Mutating an antibody Fv against CcmA

The target is the bacterial cell shape determination protein CcmA.

Target sequence (residues cited without VH or VL belong here): MPPAPPAPPLAPPRRVEVPMSTTNSKVSESIVAAGLTIEGKIEGNGNIRVSGRFKGNVNVKGELTIEPGASIDGEVKADTVYVGGEVRGHLVAASRVEFKESGTLVGDLKAGSLTVAAGSKMRGKVEFGWKEGEIEPSPASEPKLGLGH

Starting binder, with VH and VL each numbered sequentially: VH: EVQLQESGPSLVKPSQTLSLTCSVTGDSVTDNYWSWIRKFPGNKLEYMGYIDSSGNTIYHPSLKSRISITRDTSKNQYYLQLNSVTTEDTATYYCASYLLDVWGAGTTVTVSS VL: DIVLTQSPATLSVTPGDSVSLSCRASQSVVSLFHWYQQKSHESPRLLIKYASKLESGIPSRFSGSGSGTDFTLSINSVETEDFGMYFCQQSISDPWTFGGGTKLEIK

Modelled complex:
């Protein structure tokens, strides 16, 4: 009996393509268009795109995209957040946060991972890469949030 | 550590312009959003407005016609100008960061003839 | 404008007492709601942000709760340095507004 062929090398893990959201996830239009200001809560499953101003809480399972010129003021929770505009408050991503060149955060950030483009600005308490149950860093000597260039 | 200090006159006559300076240390004036708040006699606080990192401003609607917030990056300062003051503008004026986590010491301005 | 109504106006306590200060909004502010302390001859100091998040450097005897329209600041075992004014503030709707304050004073 010939020897069994060696196991094929493991294929690279198939990358899950996360579609780039261009509109909100419902049959409706984008949730916050340029020129609009909305105050309230956004909760649920799906991908959200903000091109205007939103004040309140965002808590979605999915991707949140904040376009250049857009802003969110409040608490933001999503799986992945693309920051091309301004976030003022508290930002939490279960997976990752990606800052584009025009992205700004004034406030605190907690994420699984963080990608930062040159030109972005962030000021506040930043925690990333910590798994649930790992030692929480002591109140850090990080400066209080300010917007930097 | 960011520190803020207000300066300006303590007495302004009615119909004149109130001008205050906030000196910023430990941060660049272009690296944050900066606010003005005032506290009237009787403990009423009023958020007056802010200037963002690009120099754009947002003002309290009741003050919009007579307020100006500006900055000077070379001096690392930002400013409050309030035109046409009345005795109702007598207050303690504070500069503060946008999220109101850092405040200046405050300066008391009396509007009186 | 969103009106924030604080109660009581004055609260007289003995050091060691635990107290709760109330703030009610005229419409929902979700959790864009903050608490400040102002002692005599000092500027305001941020205590609690976003209804329940303790600001860095603030003692853990302070806590905040609530969402929507009804909010509470709790002080577990008041200390002598805690006496002063307490203000609530909303940041959801322009113009941003403050409550009228609660004075915490020694009995």
């Amino acid at each position: 009996m010939p020897p069994a062929p060696p196991a094929p090398p493991l294929a690279p893990p198939r990358r899950v393509e996360v579609p780039m959201s261009t509109t909100n996830s419902k049959v409706s239009e984008s949730i916050v268009a340029a020129g609009l200001t909305i105050e309230g809560k956004i909760e649920g499953n799906g991908n959200i795109r903000v091109s205007g101003r939103f004040k309140g809480n965002v808590n979605v399972k999915g991707e949140l995209t904040i376009e250049p010129g857009a802003s969110i003021d409040g608490e933001v929770k999503a799986d992945t957040v693309y920051v091309g505009g301004e976030v003022r408050g508290h930002l939490v991503a279960a997976s990752r946060v990606e800052f584009k060149e025009s992205g700004t955060l004034v406030g605190d950030l907690k994420a699984g991972s963080l990608t930062v483009a040159a030109g972005s600005k962030m000021r506040g308490k930043v925690e990333f890469g910590w798994k649930e149950g790992e030692i929480e860093p002591s109140p850090a000597s990080e400066p209080k949030l300010g917007l930097g260039h | 550590e960011v520190q803020l200090q207000e300066s300006g006159p303590s007495l302004v006559k009615p119909s004149q312009t109130l001008s205050l300076t906030c000196s910023v240390t430990g941060d660049s004036v272009t690296d944050n959003y900066w606010s003005w708040i005032r506290k009237f006699p009787g403990n009423k606080l009023e958020y007056m407005g802010y200037i963002d990192s690009s120099g754009n401003t947002i003002y309290h609607p009741s003050l919009k016609s007579r307020i100006s917030i500006t900055r000077d990056t070379s001096k690392n300062q930002y400013y409050l100008q309030l035109n046409s003051v009345t005795t109702e503008d007598t207050a303690t004026y504070y500069c503060a960061s946008y999220l109101l986590d850092v405040w200046g010491a405050g300066t008391t301005v009396t509007v009186s003839s | 404008d969103i009106v924030l109504t604080q109660s009581p106006a004055t609260l007289s306590v003995t050091p060691g007492d635990s107290v709760s200060l109330s703030c009610r909004a005229s419409q929902s502010v979700v959790s864009l709601f903050h608490w400040y302390q102002q002692k005599s001859h000092e500027s305001p100091r941020l205590l609690i942000k976003y209804a329940s998040k303790l600001e860095s450097g603030i003692p853990s005897r302070f806590s905040g709760s609530g969402s929507g329209t009804d909010f509470t600041l709790s002080i577990n075992s008041v200390e002598t340095e805690d006496f002063g004014m307490y203000f609530c503030q909303q940041s959801i709707s322009d113009p941003w507004t403050f409550g009228g304050g609660t004075k915490l004073e020694i009995k």

All structures and outcomes here are computed, and none is measured in an experiment.

Round 1. What do VH p.Tyr33Lys in CDR-H1 and VL p.Leu32Asn in CDR-L1 do together?

Prediction: The pair scores above the starting design and becomes the incumbent. VH Lys33 turns a hydrogen bond with target Glu86 into a salt bridge, despite the like charge of nearby Arg88. VL Asn32 trades contact with Gly56 and Gly74 for a hydrogen bond to the Asp73 backbone. The binder shifts, VL Tyr50 replaces VH Tyr98 in bonding to Asp73, and VL Ser31 loses its hydrogen bonds. Either mutation could carry the gain.

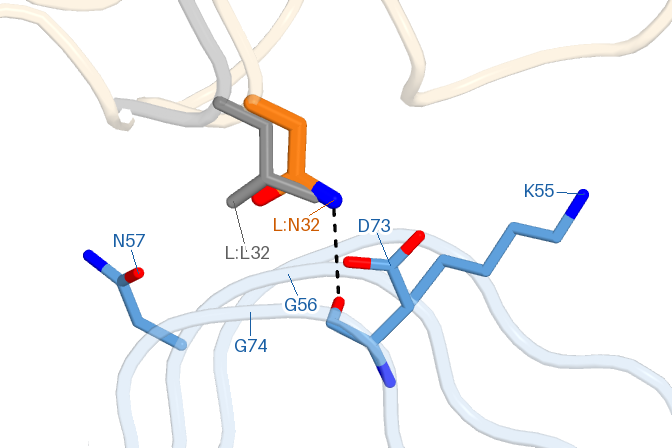
VL p.Leu32Asn near target Gly56, Asp73 and Gly74, with the old side chain gray, the new one orange and target residues blue. Throughout, dashed lines are the polar contacts of just the one model drawn; the text goes by what most predictions agree on, which may be fewer bonds.

Round 2. How does VH p.Leu99Asp in CDR-H3 fare?

Prediction: The calculation favors it, and it joins the incumbent. Leucine rests against Arg88 and Val106, whereas aspartate forms a salt bridge with Arg88 as the pose adjusts. Pairing that charge appears to be worth more than the hydrophobic contact.

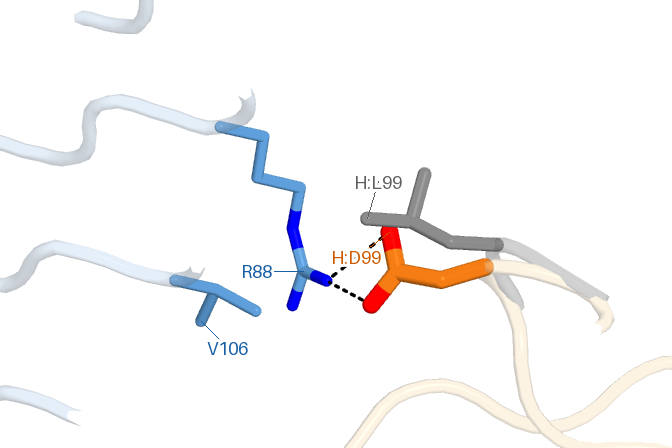
VH p.Leu99Asp with target Arg88 and Val106, the old binder overlaid on the new pose.

Round 3. What follows from VH p.Tyr98Ser in CDR-H3 with VL p.Val30Arg in CDR-L1?

Prediction: The variant scores far below the incumbent. It cannot be placed reliably, so its contacts are unknown. Serine removes the ring that lies against Arg88. Arginine brings bulk and positive charge to where valine fits against Gly40, Lys41, Gly56 and Asn57. Either could be responsible.

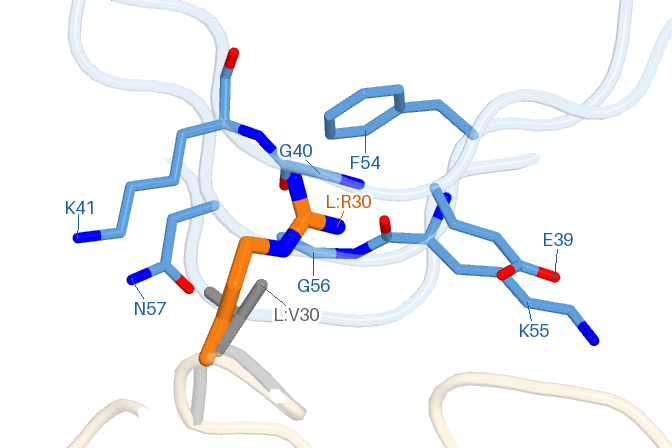
VL p.Val30Arg near target Gly40, Lys41, Gly56 and Asn57, overlaid on the earlier pose.

Round 4. What is the effect of VL p.Ser93Tyr in CDR-L3?

Prediction: It is expected to be severely damaging, and the binder's position becomes uncertain. The serine hydrogen-bonds to Glu39. Tyrosine also has a hydroxyl, but its long, rigid side chain probably cannot place it in the same spot.

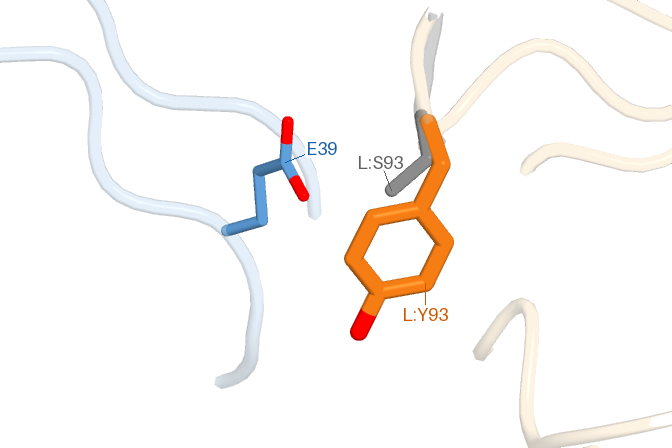
VL p.Ser93Tyr beside target Glu39.

Round 5. How do VH p.Asp27Arg in CDR-H1 and VH p.Asp99Tyr compare with the incumbent?

Prediction: The pair is far inferior by the score and yields no trustworthy complex. The aspartates form salt bridges with Arg123 and Arg88, respectively. Removing both acids and adding a positive charge plausibly mismatches this basic patch.

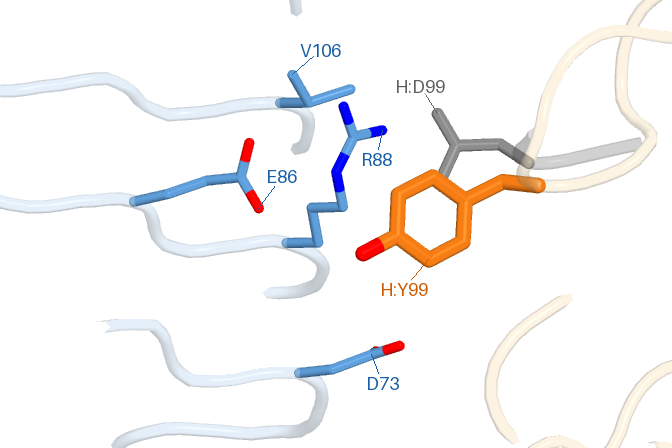
VH p.Asp99Tyr near target Arg88 and Val106, overlaid on the earlier pose.

Round 6. What about VH p.Asp27Tyr with VL p.Ser93Tyr?

Prediction: The calculation strongly disfavors them and settles on no dependable arrangement. They replace the partners of Arg123 and Glu39. Since VL Tyr93 alone causes a similar drop, this says little about VH position 27.

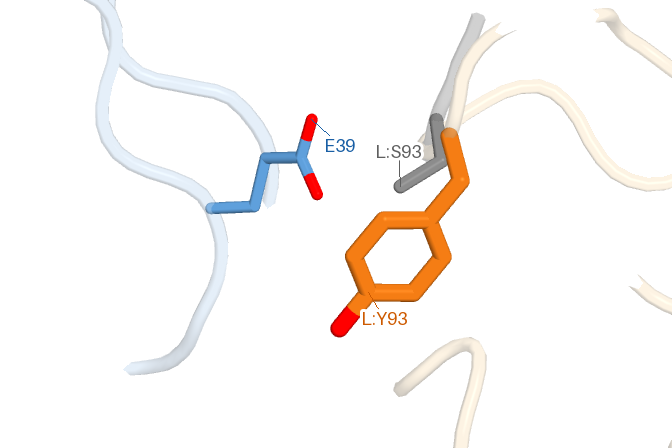
VL p.Ser93Tyr beside target Glu39, overlaid on the earlier pose.

Round 7. What comes of VL p.Lys53Arg in CDR-L2 with VL p.Ile92Leu in CDR-L3?

Prediction: They are predicted to improve binding, and both enter the incumbent. Arginine gives up lysine's salt bridge to Glu75 but adds a hydrogen bond to His90, which both side chains touch. Leucine, like isoleucine, lies against Glu39 and Lys55. The new bond may help, though the pose also moves and neither mutation is tested alone.

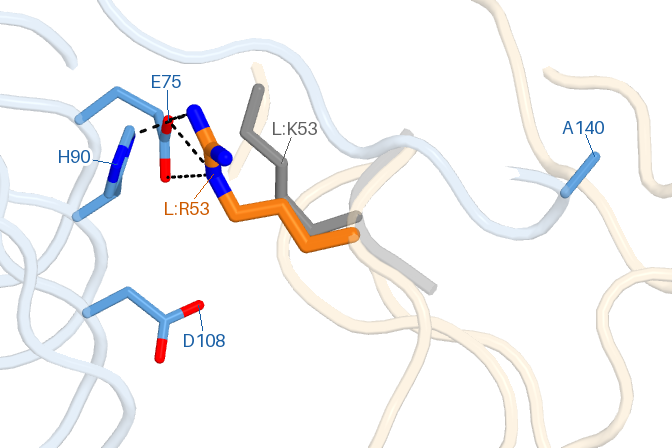
VL p.Lys53Arg with target Glu75, His90 and Asp108.

Round 8. How does VH p.Ser53Pro in CDR-H2 fare with VH p.Asp99Phe?

Prediction: The pair scores below the incumbent. Neither residue at VH 53 makes lasting contact with the target. In a shifted pose, phenylalanine touches Asp73, Arg88 and Val106 but cannot form the salt bridge. That fits a preference for an acid here, although proline could also disturb its own loop.

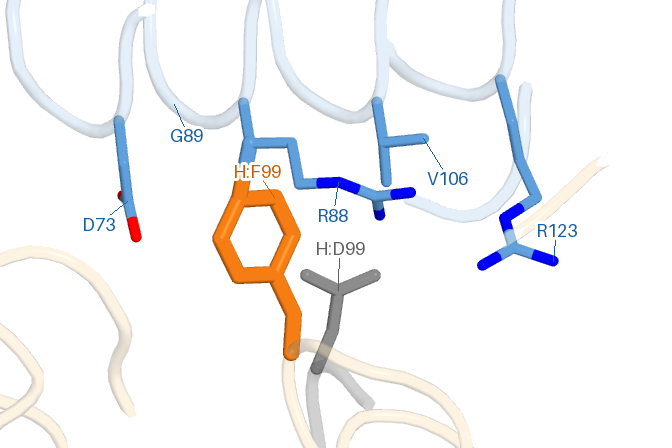
VH p.Asp99Phe among target Asp73, Arg88 and Val106.

Round 9. What does VL p.Arg53Glu do?

Prediction: It is computed to impair binding severely, leaving the complex poorly defined. The arginine that bonds to His90 is gone, and a negative charge now sits near Glu75 and Asp108. Repulsion is a likely cause.

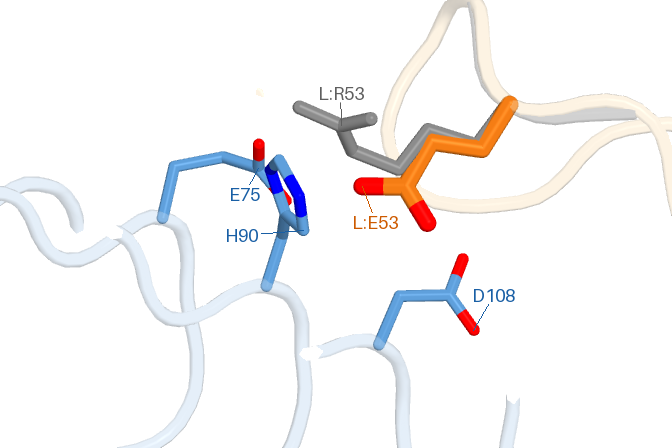
VL p.Arg53Glu near target Glu75, His90 and Asp108, overlaid on the earlier pose.

Round 10. What happens on restoring two starting residues, with VH p.Lys33Tyr and VL p.Arg53Lys?

Prediction: The calculation disfavors the combination. As the binder shifts, VH Tyr33 offers Glu86 a hydrogen bond in place of a salt bridge, while VL Lys53 regains the bridge to Glu75 and loses the hydrogen bond to His90. This supports keeping the incumbent's pair without showing which member matters more.

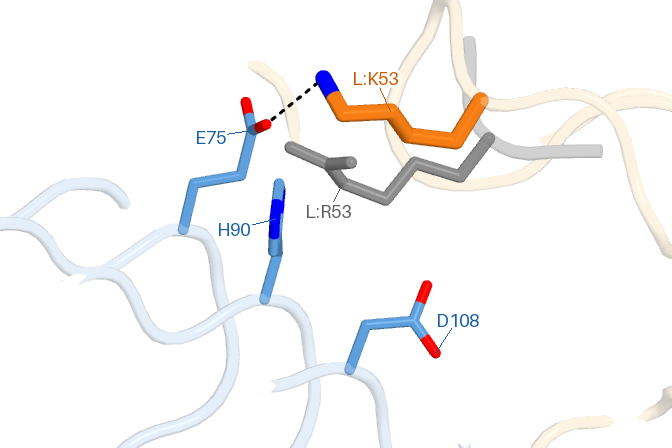
VL p.Arg53Lys with target Glu75, His90 and Asp108.

Round 11. Where do VH p.Asp27Asn and VL p.Ser93Val leave the design?

Prediction: It is inferior by the score. VH Asp27 only grazes Arg123 in this incumbent, and asparagine has no consistent partner. VL Val93 still touches Glu39 but lacks a hydroxyl to bond with it. That lost bond is a plausible cause, though the lost charge may contribute.

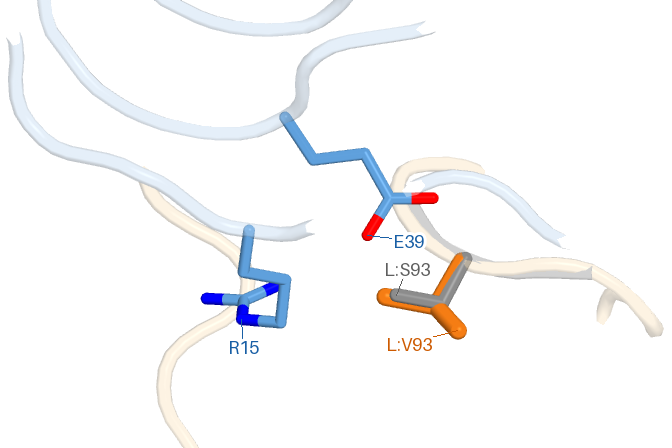
VL p.Ser93Val with target Arg15 and Glu39, the old binder overlaid on the new pose.

Round 12. What is the effect of VH p.Asn32Asp in CDR-H1?

Prediction: It is predicted to be tolerated, scoring about level with the incumbent, and is not carried forward. Asparagine only brushes Arg88 and Arg123, while aspartate forms salt bridges with both in a shifted pose. The contacts do not explain why this brings no gain.

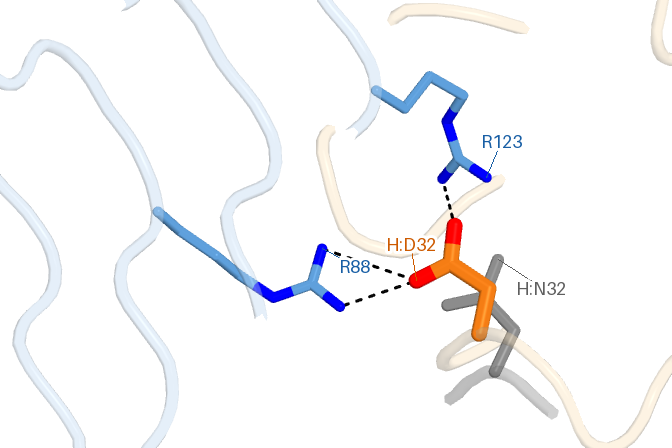
VH p.Asn32Asp with target Arg88 and Arg123.

Round 13. How do VL p.Asn32Leu and VL p.Leu92Met perform?

Prediction: Together they score below the incumbent. VL Leu32 touches Lys55, Gly56 and Asp73, but its side chain cannot hydrogen-bond to the Asp73 backbone. Methionine keeps the contacts with Glu39 and Lys55. The pose moves, loosening VL Val30 and VL Tyr50 while VL Ser31 bonds to Asn57. The missing backbone bond is a reasonable suspect, but methionine is not cleared.

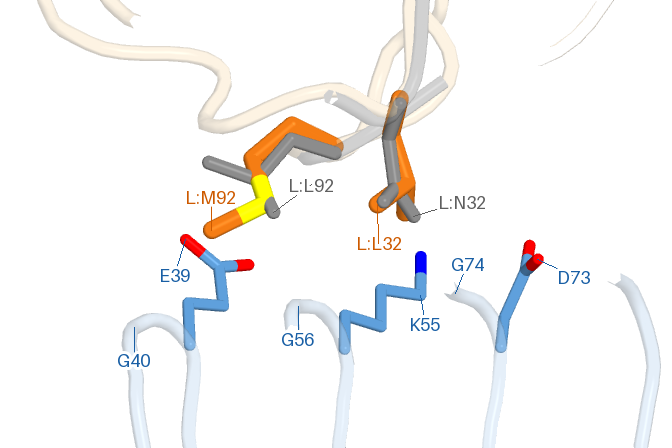
VL p.Asn32Leu and VL p.Leu92Met near target Glu39, Lys55, Gly56 and Asp73.

Round 14. What results from VH p.Tyr98Arg with VL p.Tyr50Ser in CDR-L2?

Prediction: The variant is heavily disfavored by the calculation, with no credible placement. VL Tyr50 bonds to Asp73 and covers Gly74, Glu75 and Gly89, a flat surface that serine is probably too small to fill. Arginine at VH 98 may also repel Arg88.

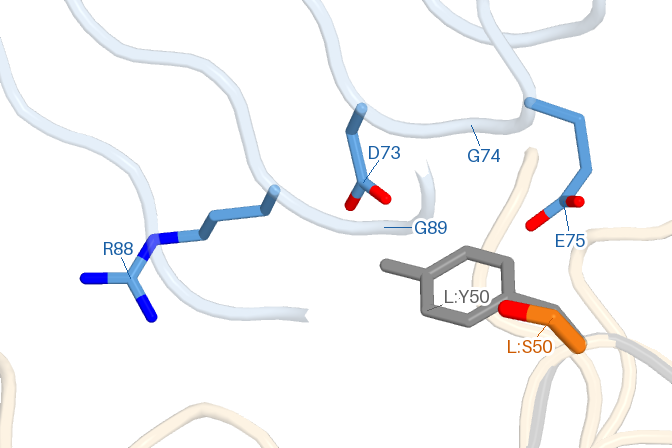
VL p.Tyr50Ser near target Asp73, Gly74, Glu75 and Gly89, overlaid on the earlier pose.

Round 15. What do VH p.Tyr98Pro and VH p.Asp99Lys do to CDR-H3?

Prediction: They are expected to be very damaging. Proline loses tyrosine's contact with Arg88, and lysine touches Val106 instead of pairing with that arginine. The binder shifts, and the salt bridge from VH Lys33 to Glu86 breaks too. Stripping Arg88 of these partners seems to unsettle the surrounding interface.

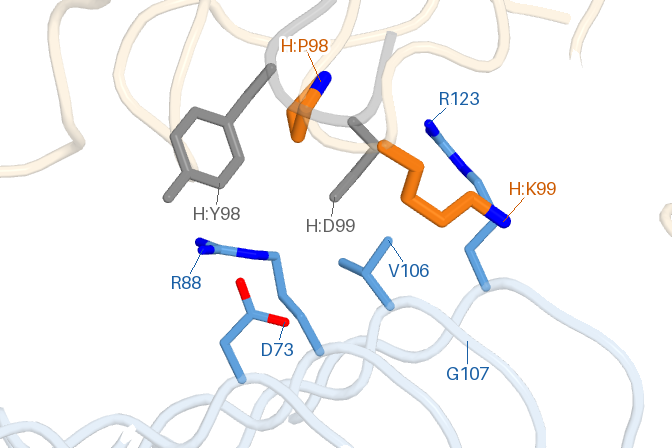
VH p.Tyr98Pro and VH p.Asp99Lys near target Asp73, Arg88 and Val106.

Round 16. How does VL p.Ser31Tyr in CDR-L1 fare with VL p.Tyr50Phe?

Prediction: The score places the pair below the incumbent. VL Tyr31 leans on Asn57, which serine hardly reaches. VL Phe50 keeps the ring contacts but loses the hydrogen bond to Asp73. In the shifted pose VH Tyr98 takes over that bond, and VH Lys33 approaches the like charge of target Arg53. The missing hydroxyl or the added bulk could explain the decline.

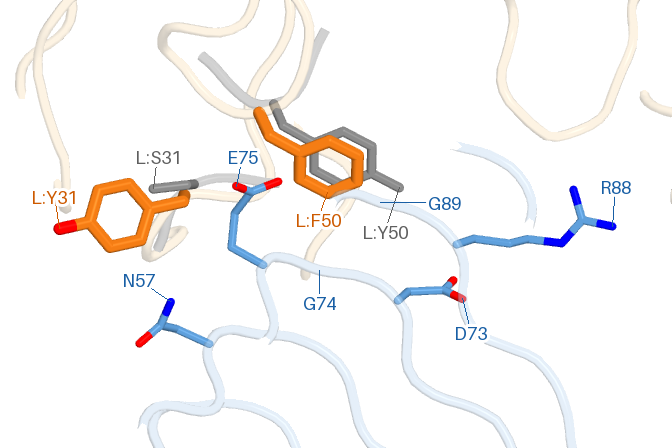
VL p.Ser31Tyr and VL p.Tyr50Phe near target Asn57, Asp73, Gly74 and Gly89.

The best design is the incumbent from round 7, which scores far above the start and has a confidently modelled interface. It carries VH p.Tyr33Lys and p.Leu99Asp, and VL p.Leu32Asn, p.Lys53Arg and p.Ile92Leu.

Final sequence: VH: EVQLQESGPSLVKPSQTLSLTCSVTGDSVTDNKWSWIRKFPGNKLEYMGYIDSSGNTIYHPSLKSRISITRDTSKNQYYLQLNSVTTEDTATYYCASYDLDVWGAGTTVTVSS VL: DIVLTQSPATLSVTPGDSVSLSCRASQSVVSNFHWYQQKSHESPRLLIKYASRLESGIPSRFSGSGSGTDFTLSINSVETEDFGMYFCQQSLSDPWTFGGGTKLEIK

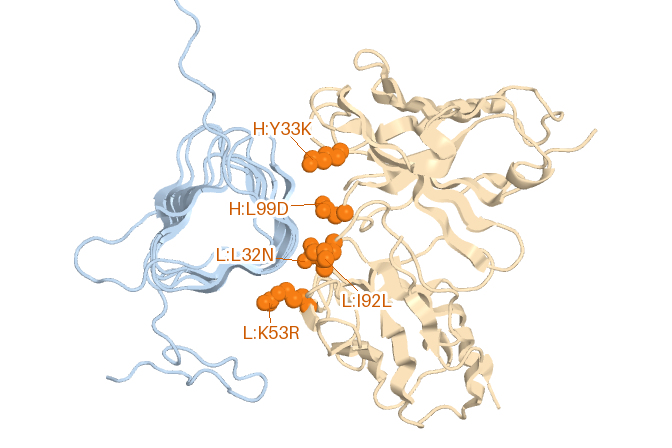
The final complex, with the target pale blue, the binder pale orange and side chains that differ from the start as orange spheres.

On this strand-rich face of CcmA, the predictions favor an acid at VH 99 and a tyrosine at VH 98 to meet Arg88, with lysine at VH 33 for Glu86. They favor tyrosine at VL 50 to cover the glycines and bond to Asp73, asparagine at VL 32 for the Asp73 backbone, and arginine at VL 53 for His90. Compact VL Val30 fits by Gly40 and Gly56, while VL Leu92, VL Ser93 and VL Asp94 supply packing, a hydrogen bond and a salt bridge around Glu39 and Lys55.

Single mutations give the firmest guidance: aspartate over leucine at VH 99, no tyrosine at VL 93 and no glutamate at VL 53. The other preferences rest on paired mutations or modelled contacts. These argue against removing either tyrosine or adding positive charge in CDR-H3, and VH Asp32 shows that extra salt bridges need not improve a prediction.